# Tuning a minibinder against a hemerythrin-like protein

The surface this binder covered was a mostly helical patch near the C-terminal end of a hemerythrin-like domain-containing protein from Actinomycetes. Leucines, prolines and a phenylalanine made much of it oily, while arginines added positive charge.

Target sequence: MTTTHTADTDPTPASALRGSHARIPETGEPTVDQLRLPGQAAAPDGPLDPFMMYLAHHGFRRDLAEFAEAVPHTPVPDHTTWRALQARWSVFREILHHHHAGEDAWIWPMLESRCTSAERAVLDAMEAEHGMIDPLLEACDAGFATMAAGADADARAELSRVLAETHDHLAAHLAHEENDALTLIQQHLTVDEWTELEEKFGEDSSLRDALRLAPWMLKGLDDDTLGILRPRIPRPLWLFAKLGSRSFRRADRRAFRYHPDATH

Starting minibinder, 79 residues: GDLDDDELQALKIRLYAEALELVRELGPRITPRSIERRYRRFMRRQGLDGIDPARWEELRRLFFEYVDVAGEMEHFSFF

Predicted starting complex, target first:
């Protein structure tokens, strides 16, 4: 069990904060084997199982990487593909918006009342980072709309540049959240409280939303990972993944038609 | 085969929505007979009461499964 972080020469903010106001699990509840997905920066120990958050983060990293790779290879005159890319981008945007909005509305406020000043600075950074990423996301929205309406190679190049910048900023933000905010979640929230928060994220979700979200979350996971998830995910969500998979895969193939790894 | 893969997938989604409605309407009063009756009514409304018997039985088994799954969601409360 040797972990090497060559880019980490100093203690992260999470390391510094863990010792200052740590919260021990109240009843010695069993710790959870934390989910670790490709690209994930951390999986803080504790009694909570935030696997849905890790799945969402995996999907955000995956989608941005795929958009960033596909866009420069998509021919400018292929209007059908640009409309498919725009529609697929809107799926990513809706899911990301819901995720960030739920964090800002429900998770950070619950933690703020329990955190030290140093710990609260982490939560303030999370909200500030959401606000700093928003203009980049809006620029991508406009770029995809421009390409879908008919544009040129200069517009494609600009969209490609903004996507790469958005990818870098969001990946850094997700890593910051995984290292520091998830540590505070494990330290300060009970299992019952976390369950209530998860329920709030699911409120007002339509069947249509679930049929889209479930296959989106599971895309790109190998069979070993899916096996690990099997007992964690409620049976209805597996059904939604199965029922929505055909439609999702079709939209995905159309959007990413020119992704370099689309056909081997 | 009267249904292509896309039509079949769309039908299965509607079948689940019907199961969810049944669970909300009857809750603990659900019986195998009520499930069977609802399935037959649903298929008639879809214009599919004369399809291939193997396909009919496949969808019937799925409907029973979907009622069970929809009941599990009510227990979890997505509120």
């Amino acid at each position: 069990m040797t972990t090497t972080h060559t880019a980490d020469t100093d203690p992260t903010p999470a390391s510094a904060l863990r010792g200052s106001h740590a919260r021990i699990p109240e009843t010695g509840e069993p710790t959870v084997d934390q989910l670790r997905l490709p690209g994930q920066a951390a999986a803080p120990d504790g009694p909570l199982d935030p696997f849905m958050m890790y799945l969402a983060h995996h999907g955000f990293r995956r989608d941005l990487a795929e958009f960033a790779e596909a866009v420069p290879h998509t021919p400018v005159p292929d209007h059908t593909t640009w409309r498919a890319l725009q529609a697929r981008w809107s799926v990513f945007r809706e899911i990301l918006h819901h995720h960030h909005a739920g964090e800002d509305a429900w998770i950070w406020p619950m933690l703020e009342s329990r955190c030290t000043s140093a710990e609260r600075a982490v939560l303030d950074a999370m909200e500030a980072e959401h606000g700093m990423i928003d203009p980049l996301l809006e620029a991508c929205d406009a770029g995809f709309a421009t390409m879908a309406a008919g544009a040129d190679a200069d517009a494609r190049a600009e969209l490609s540049r903004v996507l790469a910048e958005t990818h870098d900023h969001l990946a850094a933000h997700l890593a910051h959240e995984e290292n520091d905010a998830l540590t505070l979640i494990q330290q300060h929230l009970t299992v019952d409280e976390w369950t209530e928060l998860e329920e709030k994220f699911g409120e007002d979700s339509s069947l249509r939303d679930a049929l889209r979200l479930a296959p989106w979350m599971l895309k790109g996971l190998d069979d070993d990972t899916l096996g690990i998830l099997r007992p964690r995910i409620p049976r209805p969500l597996w059904l939604f993944a199965k029922l929505g998979s055909r439609s999702f895969r079709r939209a995905d193939r159309r959007a990413f038609r020119y992704h370099p790894d689309a056909t081997h | 085969g009267d249904l292509d893969d896309d039509e079949l997938q769309a039908l299965k989604i509607r079948l689940y929505a019907e199961a969810l409605e049944l669970v909300r309407e009857l809750g603990p009063r659900i019986t195998p007979r009520s499930i069977e009756r609802r399935y037959r009514r649903f298929m008639r409304r879809q214009g599919l009461d004369g399809i291939d018997p193997a396909r009919w039985e496949e969808l019937r088994r799925l409907f029973f499964e979907y009622v069970d799954v929809a009941g599990e969601m009510e227990h979890f409360s997505f509120f």

The binder met the patch with its first and third helices, the latter running into a short tail. Each step tried one or two substitutions on the running best, initially the starting design. All structures and binding outcomes here came from computer prediction, and none was measured.

## The contact faces of helices 1 and 3

Step 1 paired Y66Q with F76H, and the prediction left affinity for the target lower. In helix 3 of the binder, Tyr66 had rested against the target's Leu239, and Phe76 against its Pro234. The variant could not be placed on the target with confidence, so its new contacts were unknown. Both substitutions made an aromatic position more polar, which may have suited these nonpolar partners poorly, but their effects could not be separated.

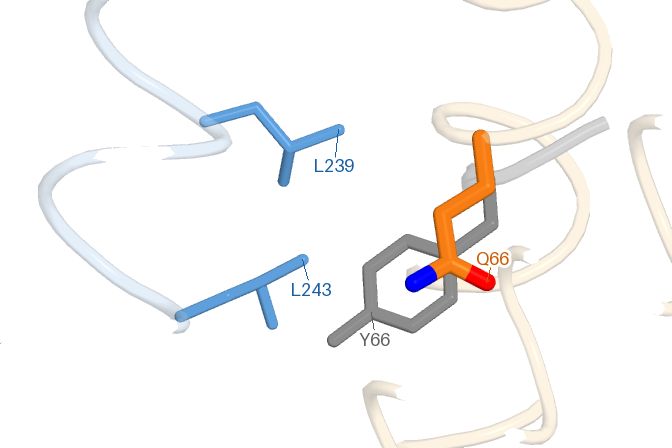
Y66Q beside the target's Leu239 and Leu243, with the old side chain in gray, the new one in orange and target residues in blue. Only one of the repeated predictions is pictured each time, with dashes for its possible hydrogen bonds; some don't hold up in repeat predictions, and the text doesn't count them.

For step 2, D6Q with Q9W, the predicted outcome against the running best was a loss. In helix 1, the binder's Asp6 had formed salt bridges with the target's Arg246 and Arg250. Its Gln9 had hydrogen-bonded to the backbone of the target's Lys242 and Leu243 while lying against Leu243 and Arg246. No reliable arrangement emerged for the variant. Removing the negative charge could have been costly, as could replacing a slim amide with a bulky ring.

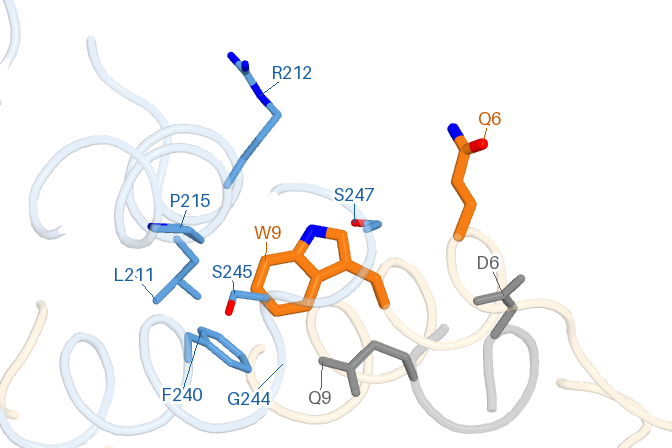
Q9W and D6Q, with target residues including Leu211, Arg212, Phe240 and Ser247.

With D6L and F76R in step 3, predicted association was strongly disfavored relative to the running best. Leucine could not reproduce the pairing of the binder's Asp6 with the target's Arg246 and Arg250, and arginine put a positive charge where a ring had met the target's Pro234. Either was a plausible liability, though the modelled complex was too uncertain to show what the new side chains did.

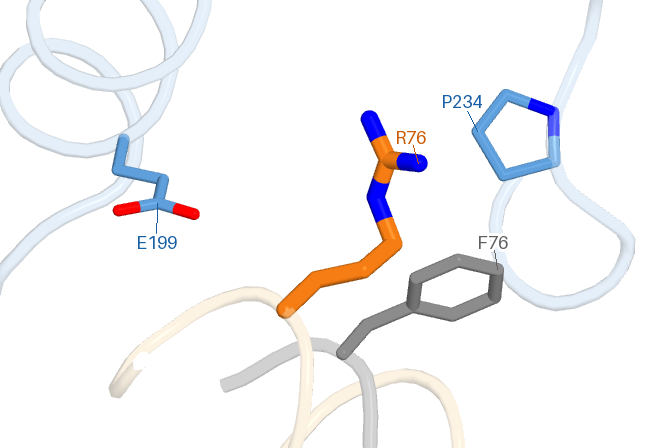
F76R with the target's Glu199 and Pro234.

Step 4 combined D6W and E72Q, and predicted affinity went down sharply. The binder lost an acid from each contact helix: Asp6, and Glu72, which had formed a salt bridge with the target's Arg235. Glutamine has nearly the shape of glutamate but no charge. With no dependable placement for the variant, weaker attraction to the arginines was a reasonable inference, although Asp6 had never been changed on its own.

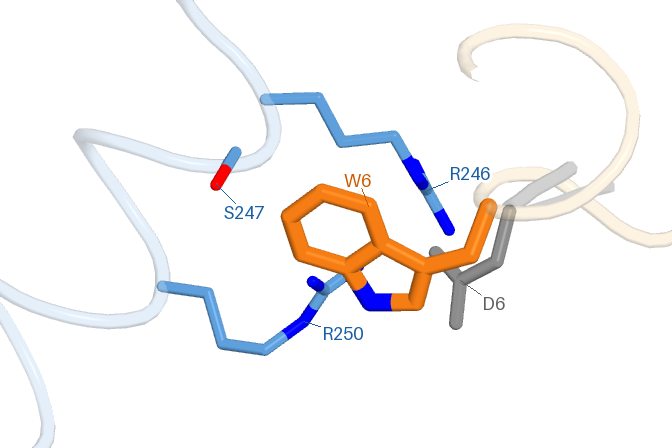
D6W with the target's Arg246, Ser247 and Arg250, the variant overlaid on the earlier design's pose.

## Around the target's Arg235

In step 5, V69D rendered the binder much less sticky in the prediction. Val69, in the binder's helix 3, had nestled against the target's Arg235, Pro236 and Leu239, and the variant found no convincing fit. An acid near an arginine can look attractive, but this spot was largely nonpolar. Burying a carboxylate there would probably have meant stripping away its water while also giving up valine's hydrophobic contact.

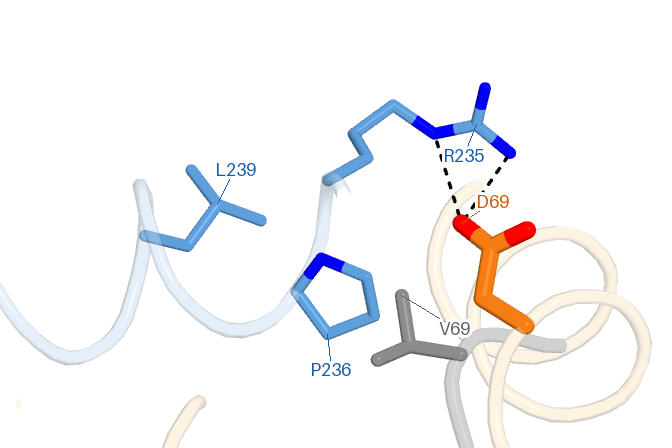
V69D with the target's Arg235, Pro236 and Leu239.

Applied to the running best in step 6, E72I was predicted to disfavor binding heavily. Isoleucine could not replace the salt bridge between the binder's Glu72 and the target's Arg235, and the variant's position on the target was unresolved. Because this substitution came alone, it was direct evidence that the position mattered, most likely through its charge.

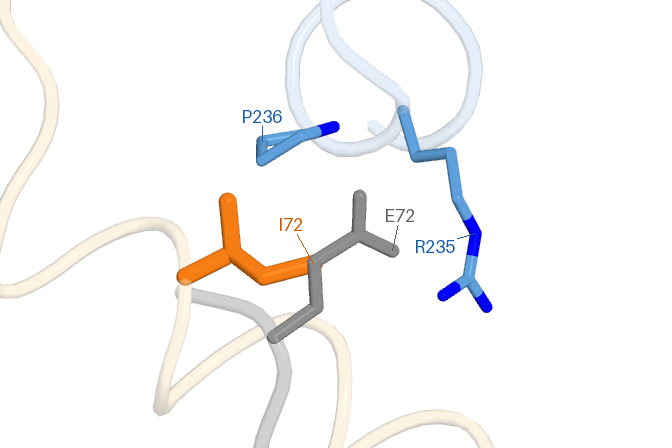
E72I with the target's Arg235 and Pro236.

Step 7 brought K12H and E72P, which appeared to leave computed affinity far lower. Lys12, in the binder's helix 1, had only grazed the target's Leu243. Proline at binder position 72 removed the acid facing the target's Arg235 and, lacking a backbone amide hydrogen, may also have disturbed helix 3. No trustworthy complex was obtained, and the histidine's share in the result was unknown.

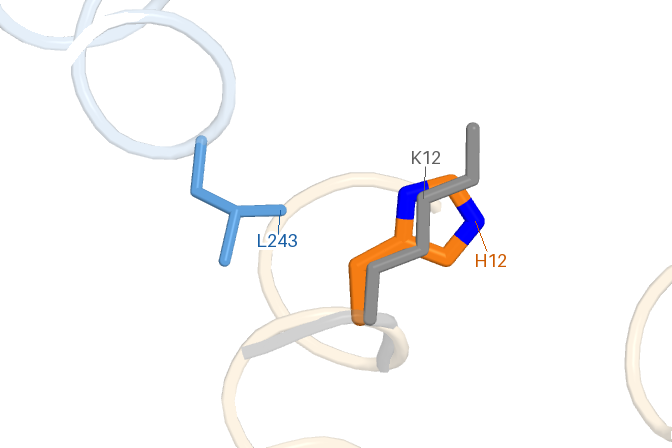
K12H beside the target's Leu243, the variant overlaid on the earlier design's pose.

The predicted outcome of step 8, E72Y with F79R, was a large loss. Phe79, at the tip of the binder's tail, had made only glancing contact with the target's Glu203, while tyrosine displaced the acid that paired with the target's Arg235. Again the variant had no well-defined placement. The tail may have contributed, but every replacement for Glu72 had been uncharged, and every one had come with a steep predicted decline.

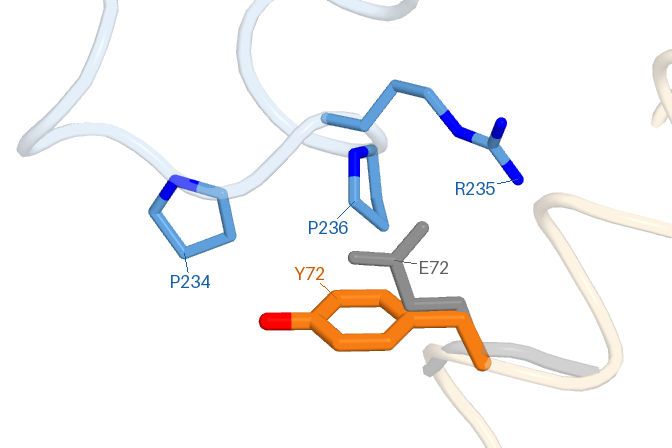
E72Y with the target's Pro234, Arg235 and Pro236, the variant overlaid on the earlier design's pose.

## The rim and the hydrophobic center

With F78Y in step 9, predicted association was about on par with the running best. Phe78, in the binder's tail, had just brushed the target's Gly202, whereas the tyrosine leaned on the target's Met52. That new contact brought no clear advantage, and the substitution was not kept.

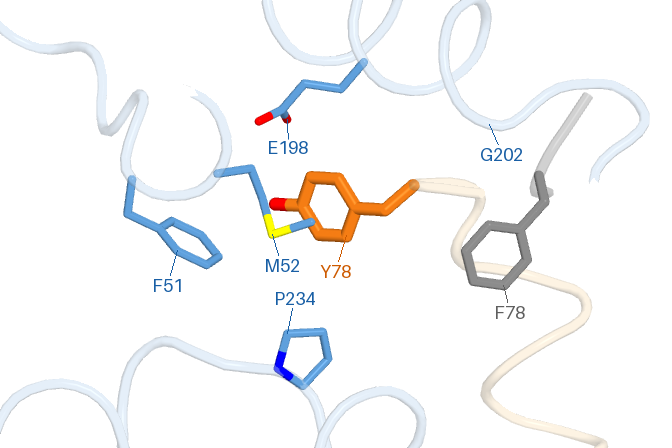
F78Y with target residues including Phe51, Met52 and Gly202, the old binder overlaid on the new pose.

Predicted affinity went down for the D68I variant of step 10. Like Glu72 a helical turn away, the binder's Asp68 had formed a salt bridge with the target's Arg235. The isoleucine variant could not be positioned reliably. The decline was milder than for the same replacement at position 72, suggesting that both acids helped and that Glu72 was the harder to spare.

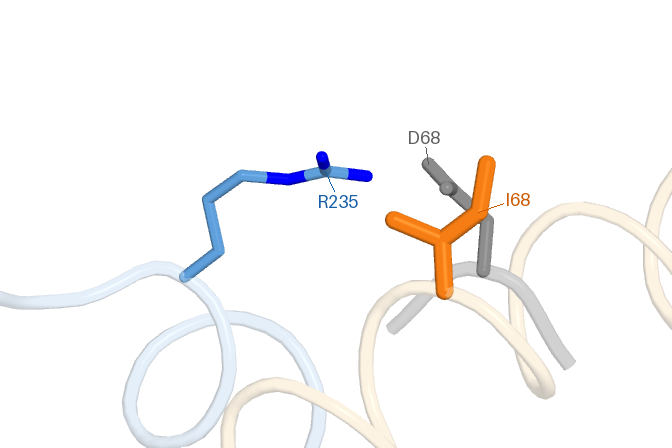
D68I beside the target's Arg235.

Step 11, Y16E with M73I, made the modelled binder far less sticky. Tyr16, in the binder's helix 1, had lain against the target's Leu207, Leu239 and Phe240, and Met73, in helix 3, against Pro236 and Phe240. The variant gave no credible complex. A charge in place of a ring among such oily neighbors seemed the likelier problem, but the isoleucine could not be cleared.

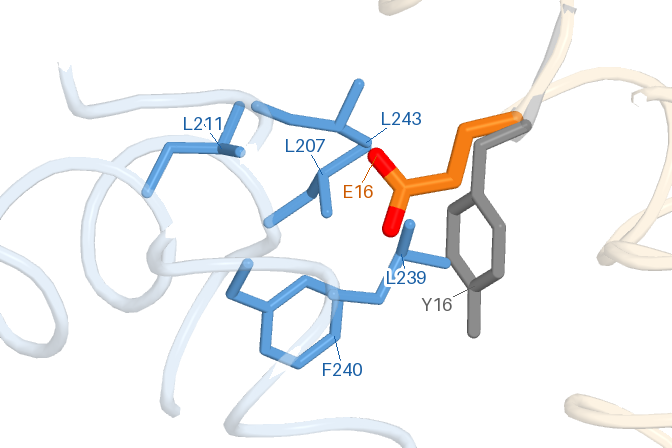
Y16E with the target's Leu207, Leu211, Leu239, Phe240 and Leu243, the variant overlaid on the earlier design's pose.

In step 12, M73V was predicted to be roughly binding-neutral. Valine retained the methionine's contacts with the target's Pro236 and Phe240. The binder settled somewhat differently, with its Ser77 hydrogen-bonding to the backbone of the target's Glu198 and its Phe79 meeting the target's Phe201. Position 73 evidently tolerated a shorter side chain, but the starting design remained the running best.

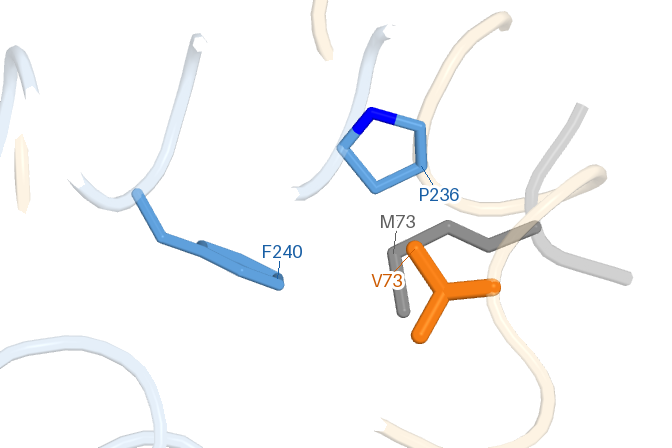
M73V with the target's Pro236 and Phe240.

## The end of helix 3 and the tail

Step 13 paired M73A with F78M, which left predicted affinity much higher. The binder's Ala73 still touched the target's Pro236 but no longer reached Phe240. Its Met78 held no consistent contact, where phenylalanine had skimmed the target's Gly202. The contacts did not explain the gain. Alanine favors helices and may have freed room for the tail, but neither substitution was tested alone. Both were carried forward in the new running best.

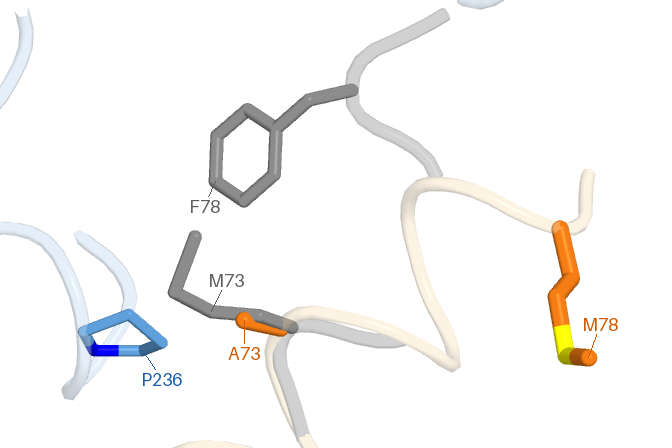
F78M and M73A with the target's Pro236, the old binder overlaid on the new pose.

For F79L in step 14, the predicted outcome was a gain. In the running best, the binder's Phe79 had no lasting hold on the target, whereas leucine settled against the target's Ser206 and Phe240. The tail thus reached the ring that position 73 had stopped touching, and anchoring this loose end plausibly accounted for the improvement. Leu79 was kept.

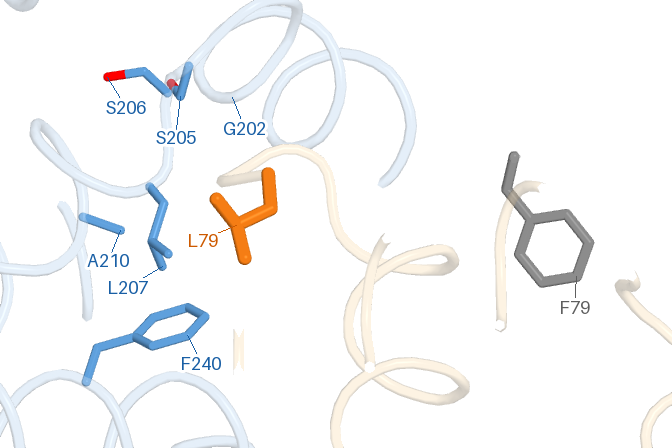
F79L with target residues including Ser205, Ser206, Leu207 and Phe240, the old binder overlaid on the new pose.

With F76L in step 15, predicted association was favored over the running best. By this point the binder's Phe76 had lost its steady contact with the target's Pro234, and leucine made only a faint one. So light a touch hardly explained the result, though a smaller side chain may have let the neighboring tail sit more comfortably. Leu76 joined the running best.

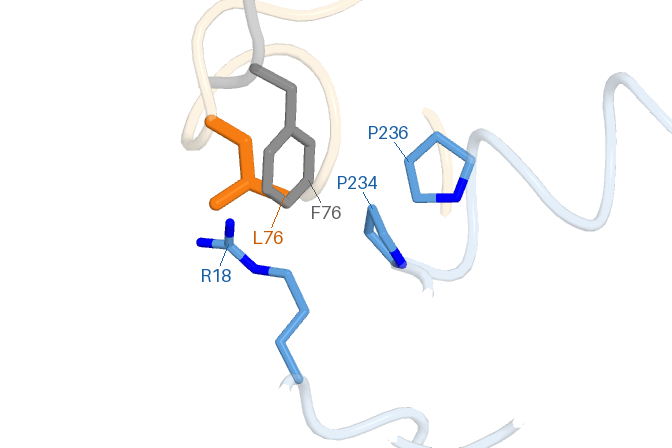
F76L with the target's Arg18, Pro234 and Pro236.

## The helix 1 aromatic, helix 2 and the tail's tip

Step 16 combined Y16F and S34T, and predicted affinity fell steeply. The binder's Phe16 met the same target residues as the tyrosine had: Leu207, Leu239, Phe240 and Leu243. Position 34, in the binder's helix 2, had no stable target contact as either serine or threonine. The binder did move, with its Leu76 pressing on the target's Pro234 and its Leu79 leaving the target's Ser206. These small differences did not account for so large a drop, which could have come from the missing hydroxyl, an effect of threonine on the fold, or both.

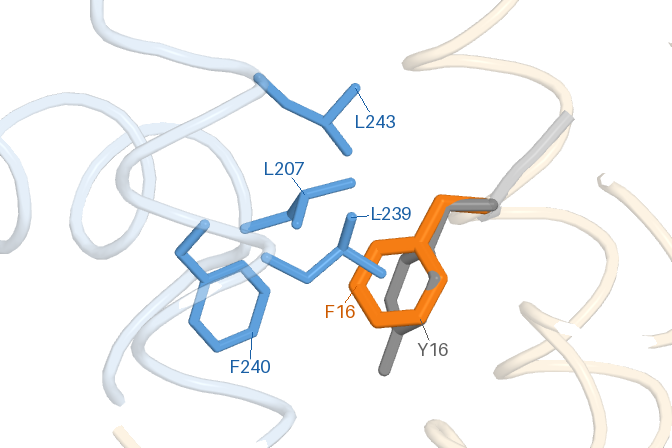
Y16F with the target's Leu207, Leu239, Phe240 and Leu243.

In step 17, L79F left the modelled binder about as sticky as before. The binder's Leu79 had come to lie against the target's Ser205, Ser206, Leu207 and Phe240, and phenylalanine did likewise, while the binder's Leu76 made firmer contact with the target's Pro234. With leucine at position 76, either side chain could apparently fill the spot, so the earlier advantage of Leu79 seemed to depend on its surroundings. The running best kept its leucine.

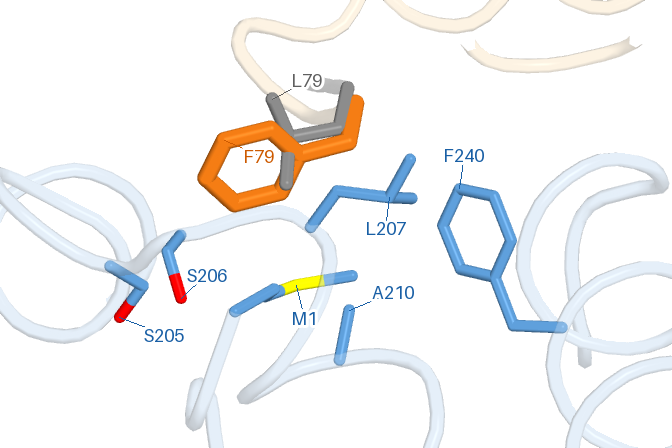
L79F with target residues including Ser205, Ser206, Leu207 and Phe240.

## What this target wants from a binder

The best design overall came from step 15 and carried M73A, F76L, F78M and F79L. It was predicted to bind far better than the start, with a confidently modelled interface in which the binder's Met78 now lay against the target's Pro234 and Pro236.

Final sequence: GDLDDDELQALKIRLYAEALELVRELGPRITPRSIERRYRRFMRRQGLDGIDPARWEELRRLFFEYVDVAGEAEHLSML

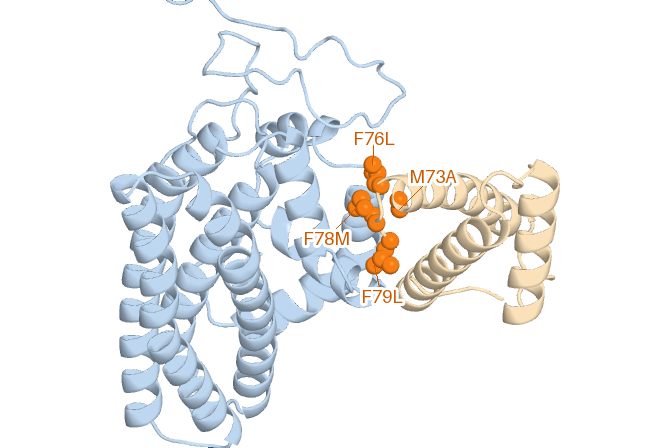
The whole final complex, with the target in pale blue, the binder in pale orange and side chains that differ from the start as orange spheres.

The predictions favored acids facing the target's arginines. The binder's Glu72 and Asp68 paired with Arg235, and each was supported by a single substitution. Its Asp6 paired with Arg246 and Arg250, though the evidence there came only from paired changes.

Across the oily center, they favored keeping the binder's Val69 nonpolar and retaining Tyr16 against the target's Leu207, Leu239, Phe240 and Leu243. The binder's Tyr66 and the backbone hydrogen bond from its Gln9 also persisted, although, like Tyr16, neither residue was changed alone. Its Asp5 and Ile13 made contacts but went untested.

Toward the tail, the predictions favored nonpolar side chains of modest size: Ala73 together with Met78, leucine at 76, and leucine at 79 to reach the target's Phe240, with phenylalanine comparable there once Leu76 was present. They argued against neutralizing the salt-bridging acids, placing charge against the hydrophobic center, or assuming that every extra contact would raise predicted affinity.